# Interface mutations in an antibody Fv designed against Arabidopsis thioredoxin H5

The starting design is an antibody Fv whose heavy and light variable domains sit together over the active-site face of thioredoxin H5 from Arabidopsis thaliana. All structures and binding outcomes described here are computer predictions from a modelled interface, and none has been measured.

Target sequence: AGEGEVIACHTLEVWNEKVKDANESKKLIVIDFTASWCPPCRFIAPVFAEMAKKFTNVVFFKIDVDELQAVAQEFKVEAMPTFVFMKEGNIIDRVVGAAKDEINEKLMKHGGLVASA

Starting design: VH: QVQLQQSGPRLVRPSQTLSLTCAISGDSISTSKVFWSWIRQSPSRGLEWLGRTRYFFSWKNDYAVSVKSRITVNPDTSRNQFTLQLNSVTPEDTALYYCARMGSKKDDGYVAFDYWGQGTLVTVSS VL: QSALTQPASVSGSPGQSITISCTGTSSDFIELDFASWYQQHPDKAPKVLLYEVSKRPSGVSSRFSGSKSGNTASLTISGLQAEDQADYHCSSFTISNEVVFGGGTKLTVL

The predicted pose of the binder on its target:
Amino acid sequence: AGEGEVIACHTLEVWNEKVKDANESKKLIVIDFTASWCPPCRFIAPVFAEMAKKFTNVVFFKIDVDELQAVAQEFKVEAMPTFVFMKEGNIIDRVVGAAKDEINEKLMKHGGLVASA
Amino acid sequence: QVQLQQSGPRLVRPSQTLSLTCAISGDSISTSKVFWSWIRQSPSRGLEWLGRTRYFFSWKNDYAVSVKSRITVNPDTSRNQFTLQLNSVTPEDTALYYCARMGSKKDDGYVAFDYWGQGTLVTVSS
Amino acid sequence: QSALTQPASVSGSPGQSITISCTGTSSDFIELDFASWYQQHPDKAPKVLLYEVSKRPSGVSSRFSGSKSGNTASLTISGLQAEDQADYHCSSFTISNEVVFGGGTKLTVL
């Protein structure tokens, strides 16, 4: 399981295996589509890693768009970073850009954690 | 060795379209992980990034929010150049316009404007 | 209006060291770890001095150095020379990958 960590998928084989397992678990999946040359991607990476430690019931993936171009195209990624939220094989939301508050809000919304009132 | 040569009219009337061209020598516009940008400079606003064109699976553009509704940046691979179009100009668009390359070496993290055109002073006046 | 704040002017005498600050004022900025600095002489295009806070491209004098503390990036010029008289611009990126520049600093060498 990917509890508390961001799972970096460097090959299509690993991606297909890990995403299949995550979808079968019926957990929320969030995917960081990133690039090494992208300054906002480098900014958000440690924030995303801390979110993974907090939302242990969510599966966190990281995909470099230059390494796995076909996956990025399948998810229609046109800008970096893009965060795709998926559950049981269906894309249910996305965030374009390094918008940490928006990412956190959607993790709470879809991941079953509700901010205390 | 990389050189950016600008051309285009220097006087534009209000409500018309400002058009500038940046011709590239010593590099290819299709070089991956390089961003071809337009920046302008005025006494009141200093340097202001307007937008860029870049190749990522296909040609993509990014534009500053302040001009997004009026700007187009187009690559021309056959002529190794890129253009700026800024619609519906007003006197506040009077500025010195630069094209520039942002170099982006993968593992170096080099994200800065390393080559600039000579600048084109565009006056918007009736 | 720039979200990166620089002093409008600074001055120094030959041989002195001077520092120019660049302070972020908006949550839209990524992080000043990607700050870059440009030197611009009159009637000339800007020329990059530093990127990623403190890295110097080939050909830039080691008299130019950079640092960052909190939400402020700094350019330091040591051994000030007459030819350092110019405008200096800082730059970084927003969370939406827009480039932003500071307002610029005019350096006068007395």

Binder residues carry the prefix H: (heavy chain) or L: (light chain), and target residues have no prefix. Numbering is sequential along each chain.

On the heavy-chain side, H:F35 lies against W37 and H:V111 against P39. In CDR-H2, H:R54 hydrogen-bonds to the E78 backbone, H:K60 also meets E78, H:F56 covers V65, E78 and M80, and H:F57 rests on A72 and Q73. The light chain faces the helix bearing P39, P40, R42 and F43, where L:E52 forms a salt bridge with R42, and its CDR-L3 extends to A98. Each variant is compared with the working design, meaning the best one so far.

## 1. H:F56→W/L:I95→K/L:N97→L

Predicted affinity is lower with H:F56→W/L:I95→K/L:N97→L. The mutations enlarge the CDR-H2 ring lying on V65, E78 and M80, put a charge where L:I95 meets A98 and A99, and remove the CDR-L3 amide beside P40. Crowding or a poorly accommodated lysine could be responsible, but the variant cannot be placed reliably on the target, and the effects are not separable.

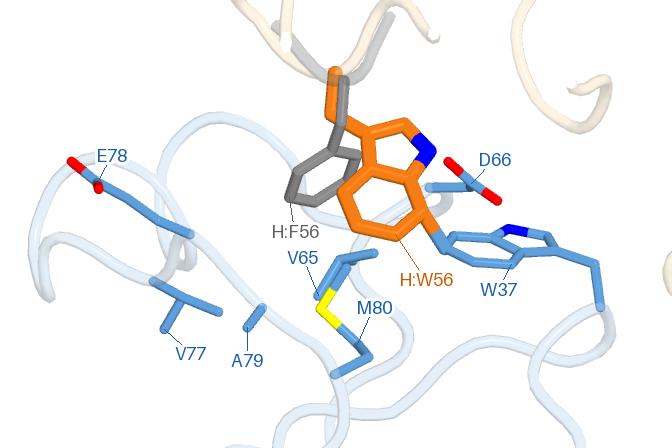
H:F56→W near V65, E78 and M80, with the old side chain in gray, the new one in orange and target residues in blue. Dashes in these pictures mark polar contacts in a single prediction; some don't hold up in repeat predictions, and the text doesn't count them.

## 2. L:I30→G/L:I95→S/L:N97→E

The combination L:I30→G/L:I95→S/L:N97→E is expected to reduce affinity. L:I30, in CDR-L1, has no persistent target contact, although glycine could loosen its loop. Serine offers A98 and A99 less nonpolar surface than isoleucine, and glutamate brings a charge next to P40. These explanations remain inferences, since no dependable binding geometry emerges.

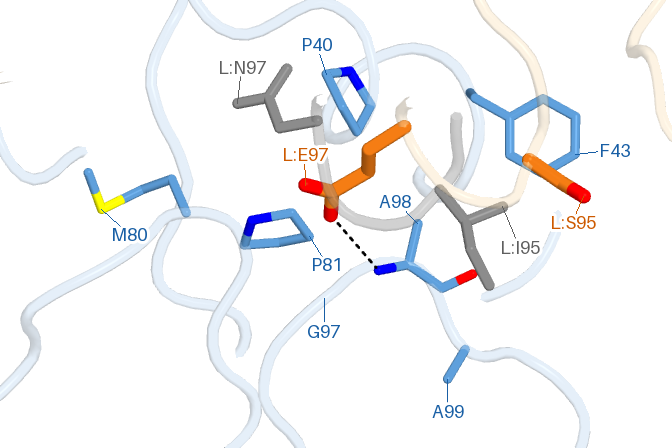
L:N97→E and L:I95→S with target residues including P40, M80, A98 and A99.

## 3. H:R54→W/H:K60→R/L:N97→V

Computed binding goes down with H:R54→W/H:K60→R/L:N97→V. A rigid indole is unlikely to reproduce the hydrogen bond from H:R54 to the E78 backbone, and valine places a branched, nonpolar group beside P40. The exchange at H:60 preserves the positive charge near E78. The new contacts are uncertain, so no single mutation can be blamed.

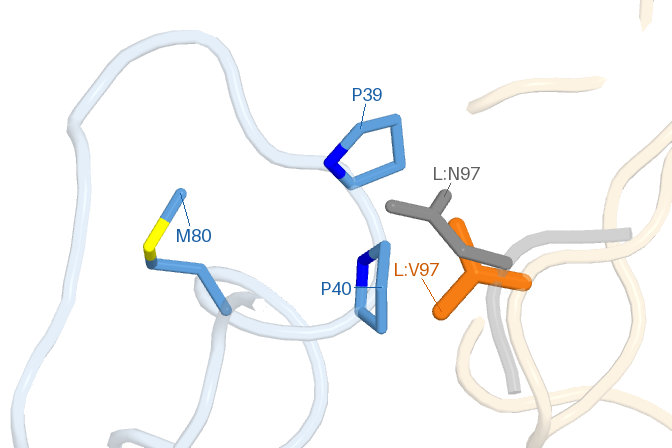
L:N97→V beside P39, P40 and M80, with the variant superimposed on the working design's pose.

## 4. H:F56→L/L:F34→I/L:T94→L

Together, H:F56→L/L:F34→I/L:T94→L are predicted to be neutral. H:L56 keeps E78 and M80 but loses V65. In CDR-L1, L:I34 stays on P39 and trades R42 for P40, while L:L94 gives up the threonine's marginal contact with P40. L:N97 gains a hydrogen bond to the M80 backbone. Gains and losses may balance, and the mutations are not retained.

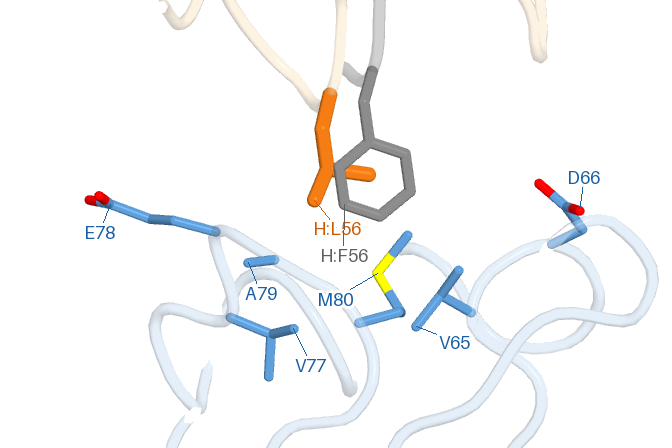
H:F56→L among target residues including V65, E78 and M80.

## 5. L:F34→W

L:F34→W leaves predicted affinity essentially unchanged. Tryptophan lies against P39 and R42 just as phenylalanine does. This CDR-L1 position apparently has room for a larger aromatic group, but the added surface reaches no new partner. Phenylalanine stays in the working design.

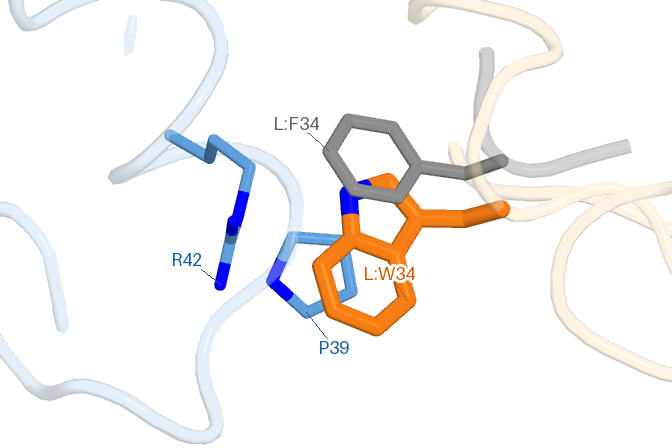
L:F34→W next to P39 and R42.

## 6. H:V111→K

With H:V111→K, in CDR-H3, predicted affinity decreases. Valine provides a nonpolar contact with the P39 ring. The lysine variant has no well-defined placement, but its charge plausibly suits this site poorly: proline cannot compensate for removing water from an ammonium group, and nearby R42 is also positive.

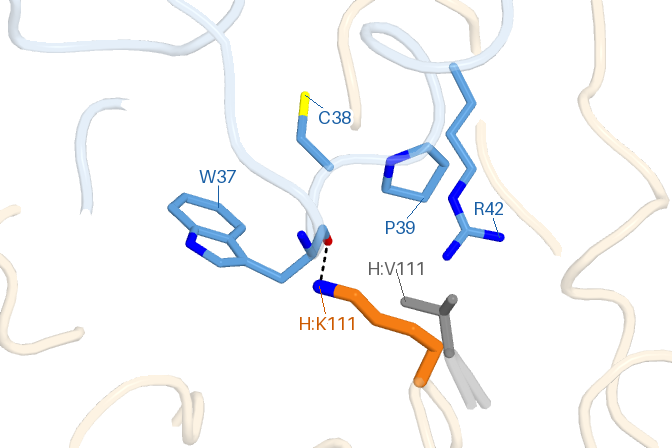
H:V111→K with W37, C38, P39 and R42.

## 7. H:R54→N/H:K60→A/L:F93→I

The set H:R54→N/H:K60→A/L:F93→I is predicted to be deleterious. It shortens and neutralizes both basic CDR-H2 residues that reach E78, and it removes the CDR-L3 aromatic ring from P39. Either loss could matter, and the modelled complex is too uncertain to distinguish them.

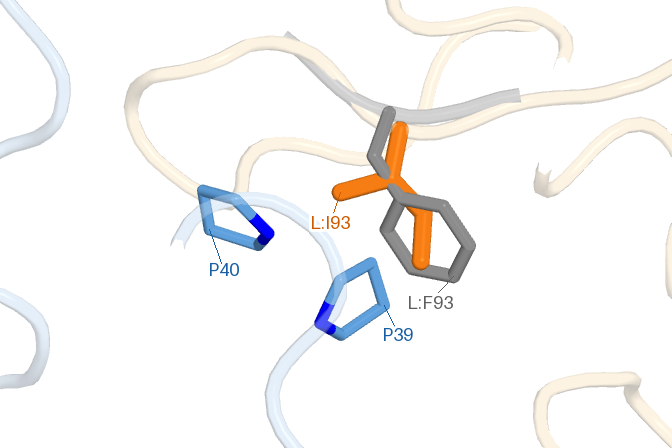
L:F93→I near P39 and P40, with the variant overlaid on the working design's pose.

## 8. H:K106→L/L:F34→E/L:N97→V

For H:K106→L/L:F34→E/L:N97→V, predicted affinity is lower. H:K106, in CDR-H3, does not consistently touch the target. Glutamate at L:34 might pair with R42, but it sacrifices the nonpolar cover of P39 that phenylalanine, isoleucine and tryptophan all supply. The asparagine beside P40 is also lost. Without a reliable structure the cause stays open, and the starting design remains the working design.

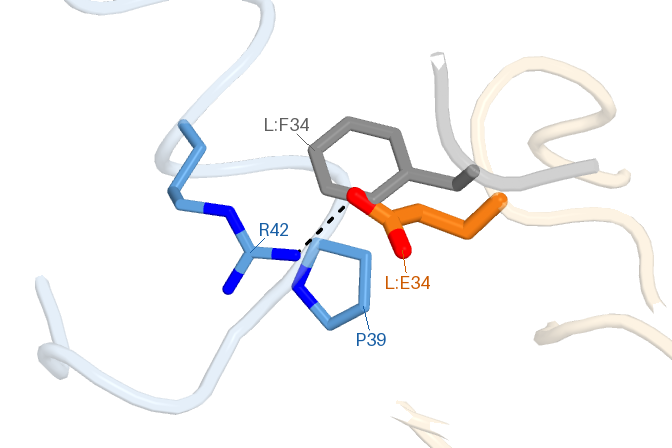
L:F34→E beside P39 and R42.

## 9. H:V111→F

With H:V111→F, predicted affinity increases. Whereas valine reaches only P39, phenylalanine spans W37, P39 and R42. An aromatic ring can lie against indole, proline and arginine alike, and the contrast with lysine suggests that this site favors broad, uncharged surface.

Elsewhere, H:F56 gains W37 and L:N97 gains C38. In this complex H:R54 also lies on W37, and both H:F56 and H:F57 meet D66. The mutation is carried forward into the working design.

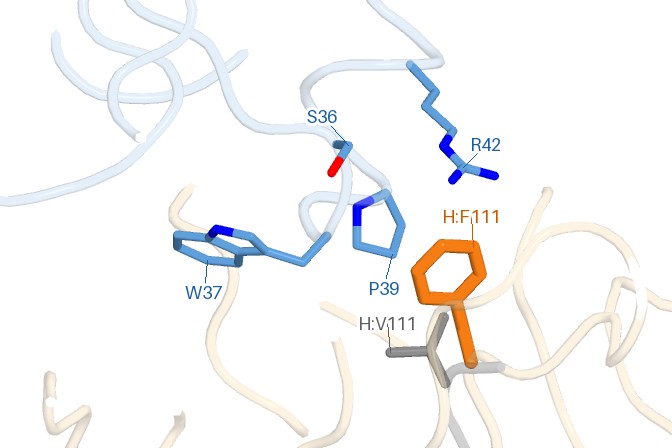
H:V111→F with S36, W37, P39 and R42.

## 10. H:F56→L/L:S96→G/L:N97→E

Computed binding goes down sharply with H:F56→L/L:S96→G/L:N97→E. Beforehand, H:F56 lies on W37 and D66, L:S96 grazes M80 and G97, and L:N97 sits against C38 and P40. The replacements cannot be positioned with confidence. A carboxylate against cysteine and proline is a plausible liability, shared with design 2. However, glycine may loosen CDR-L3, and H:L56, although tolerated in design 4, now replaces a ring with different partners.

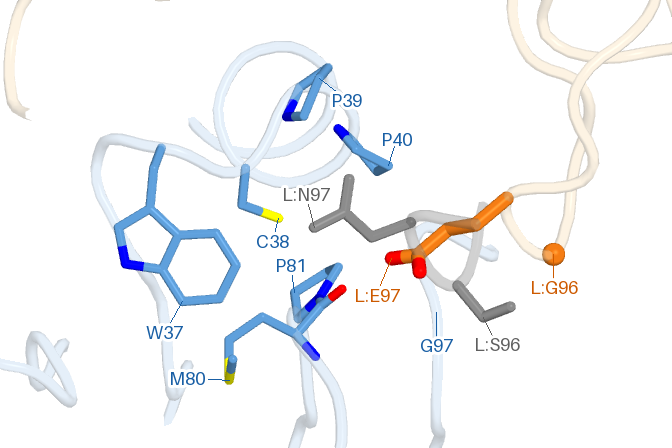
L:N97→E and L:S96→G with target residues including C38, P40, M80 and G97.

## 11. L:E31→L

On its own, L:E31→L is predicted to be neutral. The CDR-L1 glutamate touches F43, and leucine keeps that contact while adding P40. The nonpolar match looks closer, but L:D28 now approaches the like-charged D101, which may offset any benefit. The working design is unchanged.

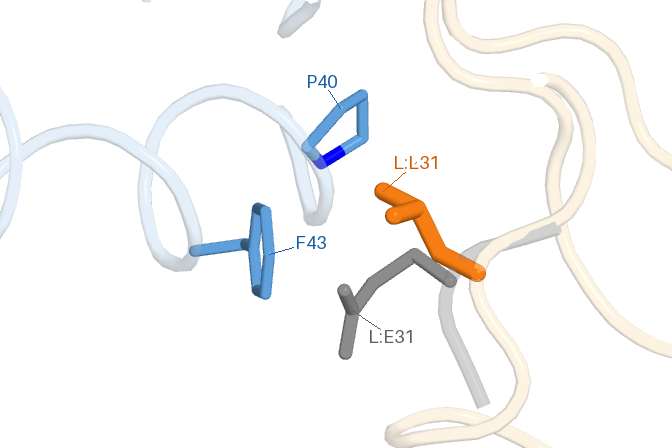
L:E31→L beside P40 and F43.

## 12. L:F93→V

L:F93→V is expected to reduce affinity. Phenylalanine rests on P39, whereas the shorter valine scarcely reaches it. The Fv also shifts: H:K33, in CDR-H1, meets W37 and forms a salt bridge with D66, H:F56 moves from D66 to V65, H:F57 leaves D66, and H:R54 leaves W37. The new contacts apparently fail to make up for those lost. This suggests a need for a large side chain at L:93, consistent with design 7, and phenylalanine is kept.

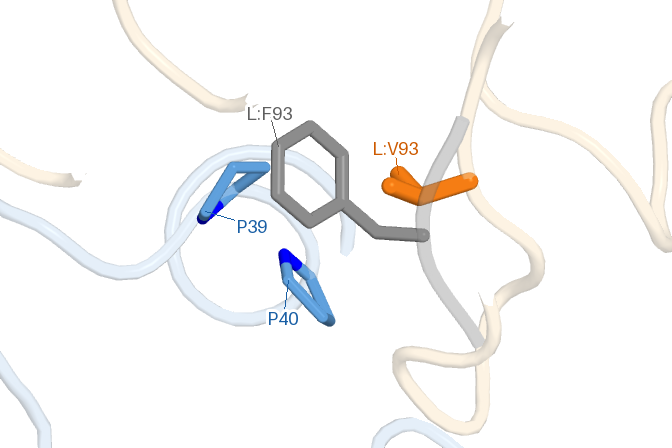
L:F93→V next to P39 and P40.

## 13. H:F57→L/L:E31→F/L:I95→L

Predicted affinity is about the same with H:F57→L/L:E31→F/L:I95→L. H:L57 maintains the contact with D66, and L:F31 spreads across P39, P40 and F43. L:L95 exchanges A99 for F43 while preserving its contact and backbone hydrogen bond with A98. The contacts do not explain why wider coverage of the helix brings no net gain, and the set is not adopted.

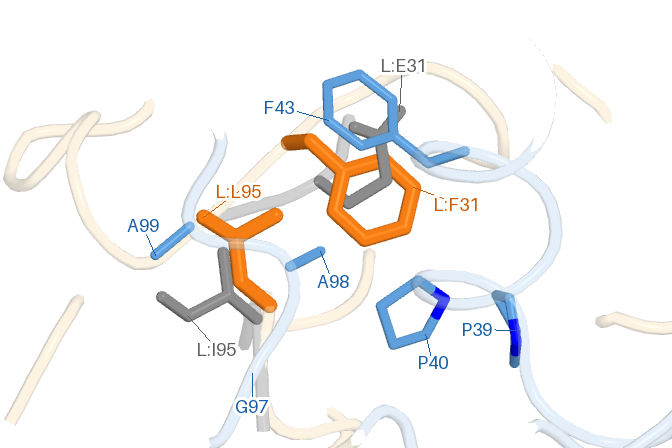
L:I95→L and L:E31→F with target residues including P39, P40, F43 and A98.

## 14. H:R54→Y/L:I95→L/L:S96→G

Computed binding holds roughly level with H:R54→Y/L:I95→L/L:S96→G. H:Y54 loses the arginine's contact with W37 and only brushes E78. L:L95 moves from A98 and A99 to F43, giving up the backbone hydrogen bond, and L:G96 makes no lasting contact.

The Fv shifts much as in design 12. H:K33 gains W37 and the D66 salt bridge, and H:F56 gains V65, while H:F56 and H:F57 leave D66 and L:N97 leaves C38. These exchanges appear to cancel, and the working design stays as it is.

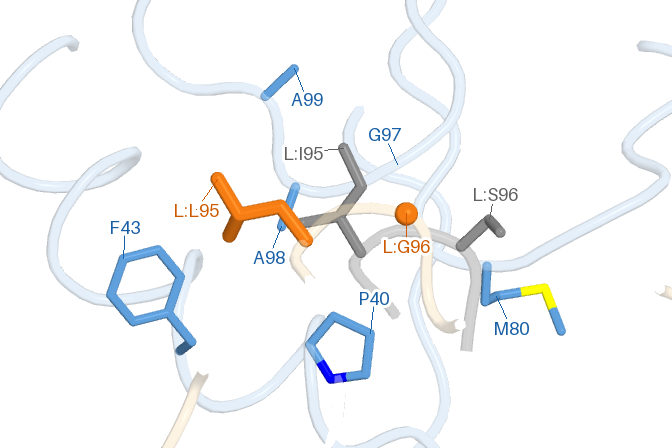
L:I95→L and L:S96→G near F43, M80, G97 and A98.

## 15. H:R54→Y/L:E31→L/L:I95→L

Predicted affinity is much higher with H:R54→Y/L:E31→L/L:I95→L. L:L31 covers P39, P40 and F43, where glutamate reaches only F43. L:L95 joins it on F43, releasing A99, A98 and the backbone hydrogen bond. H:Y54 touches W37 only lightly. The Fv shifts with the same gains and losses elsewhere as in design 14, including the new H:K33 salt bridge to D66.

That bridge is unlikely to explain the result alone, because it also forms in designs 12 and 14. Nor can one mutation take the credit, since each has appeared in a neutral design. A reasonable inference is that the two leucines form a joint hydrophobic patch around F43 in the shifted orientation. Keeping L:S96, which design 14 lacks, may also matter. All three mutations are carried forward.

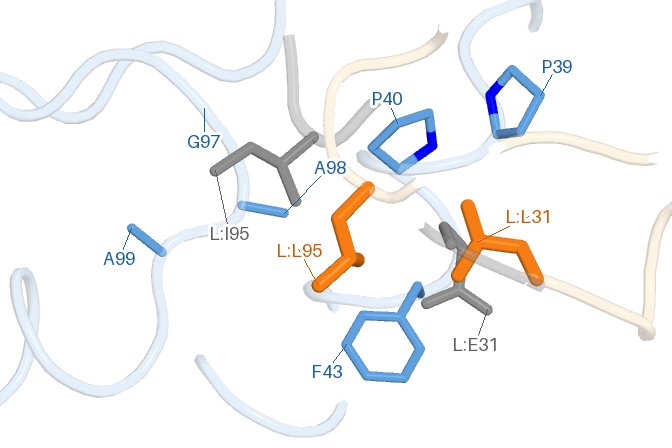
L:I95→L and L:E31→L with target residues including P39, P40, F43 and A98.

## 16. H:F35→A/L:F29→I/L:N97→V

The combination H:F35→A/L:F29→I/L:N97→V is predicted to be strongly deleterious. Alanine at H:35, in CDR-H1, no longer reaches W37, and H:F111 loses R42. In contrast, L:I29 in CDR-L1 still meets F43, and L:V97 still meets P40. Removal of the ring from W37 is the most visible explanation, although it is not isolated, and L:N97→V also occurs in the unfavorable designs 3 and 8. None of these mutations is kept.

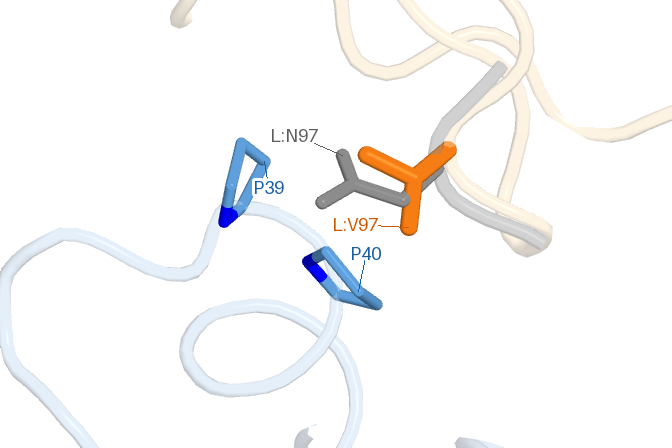
L:N97→V beside P39 and P40.

## Final design and interface preferences

Design 15 is the best overall, with a predicted affinity far above that of the start and an interface modelled with moderate confidence. It carries H:R54→Y/H:V111→F/L:E31→L/L:I95→L.

Final design: VH: QVQLQQSGPRLVRPSQTLSLTCAISGDSISTSKVFWSWIRQSPSRGLEWLGRTYYFFSWKNDYAVSVKSRITVNPDTSRNQFTLQLNSVTPEDTALYYCARMGSKKDDGYFAFDYWGQGTLVTVSS VL: QSALTQPASVSGSPGQSITISCTGTSSDFILLDFASWYQQHPDKAPKVLLYEVSKRPSGVSSRFSGSKSGNTASLTISGLQAEDQADYHCSSFTLSNEVVFGGGTKLTVL

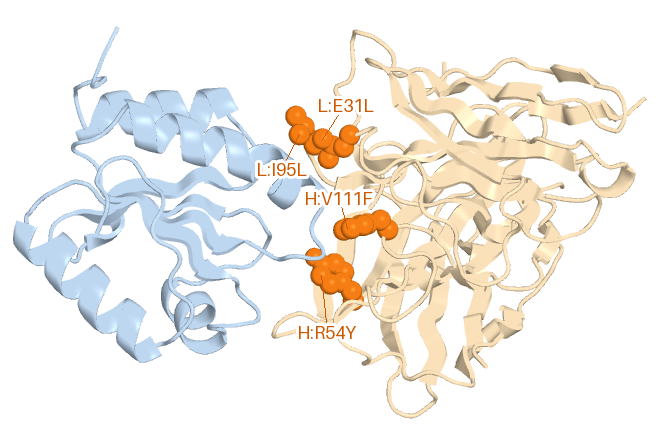
The whole final complex, with the target in pale blue, the binder in pale orange and the side chains that differ from the start as orange spheres.

The predictions favor a binder that covers W37 and the adjoining P39, P40 and F43 surface with aromatic and aliphatic side chains. W37 is surrounded by the rings of H:F35, H:F56, H:Y110 and H:F111. Single mutations give the clearest support for phenylalanine at H:111, spanning W37, P39 and R42, and at L:93, against P39. L:34 accepts either phenylalanine or tryptophan. Leucines at L:31 and L:95 join L:F29 around F43, with a predicted benefit seen only in combination with each other and H:Y54.

Around this nonpolar core, the favored design pairs complementary charges: H:K33 with D66, H:K60 with E78, and L:E52 with R42. The predictions disfavor lysine at H:111 and a small side chain at L:93. Less directly, they argue against truncating H:F35 or placing an acid at L:34. Asparagine is the prudent choice at L:97, beside P40, because every design that replaces it has lower predicted affinity, although it is never mutated alone.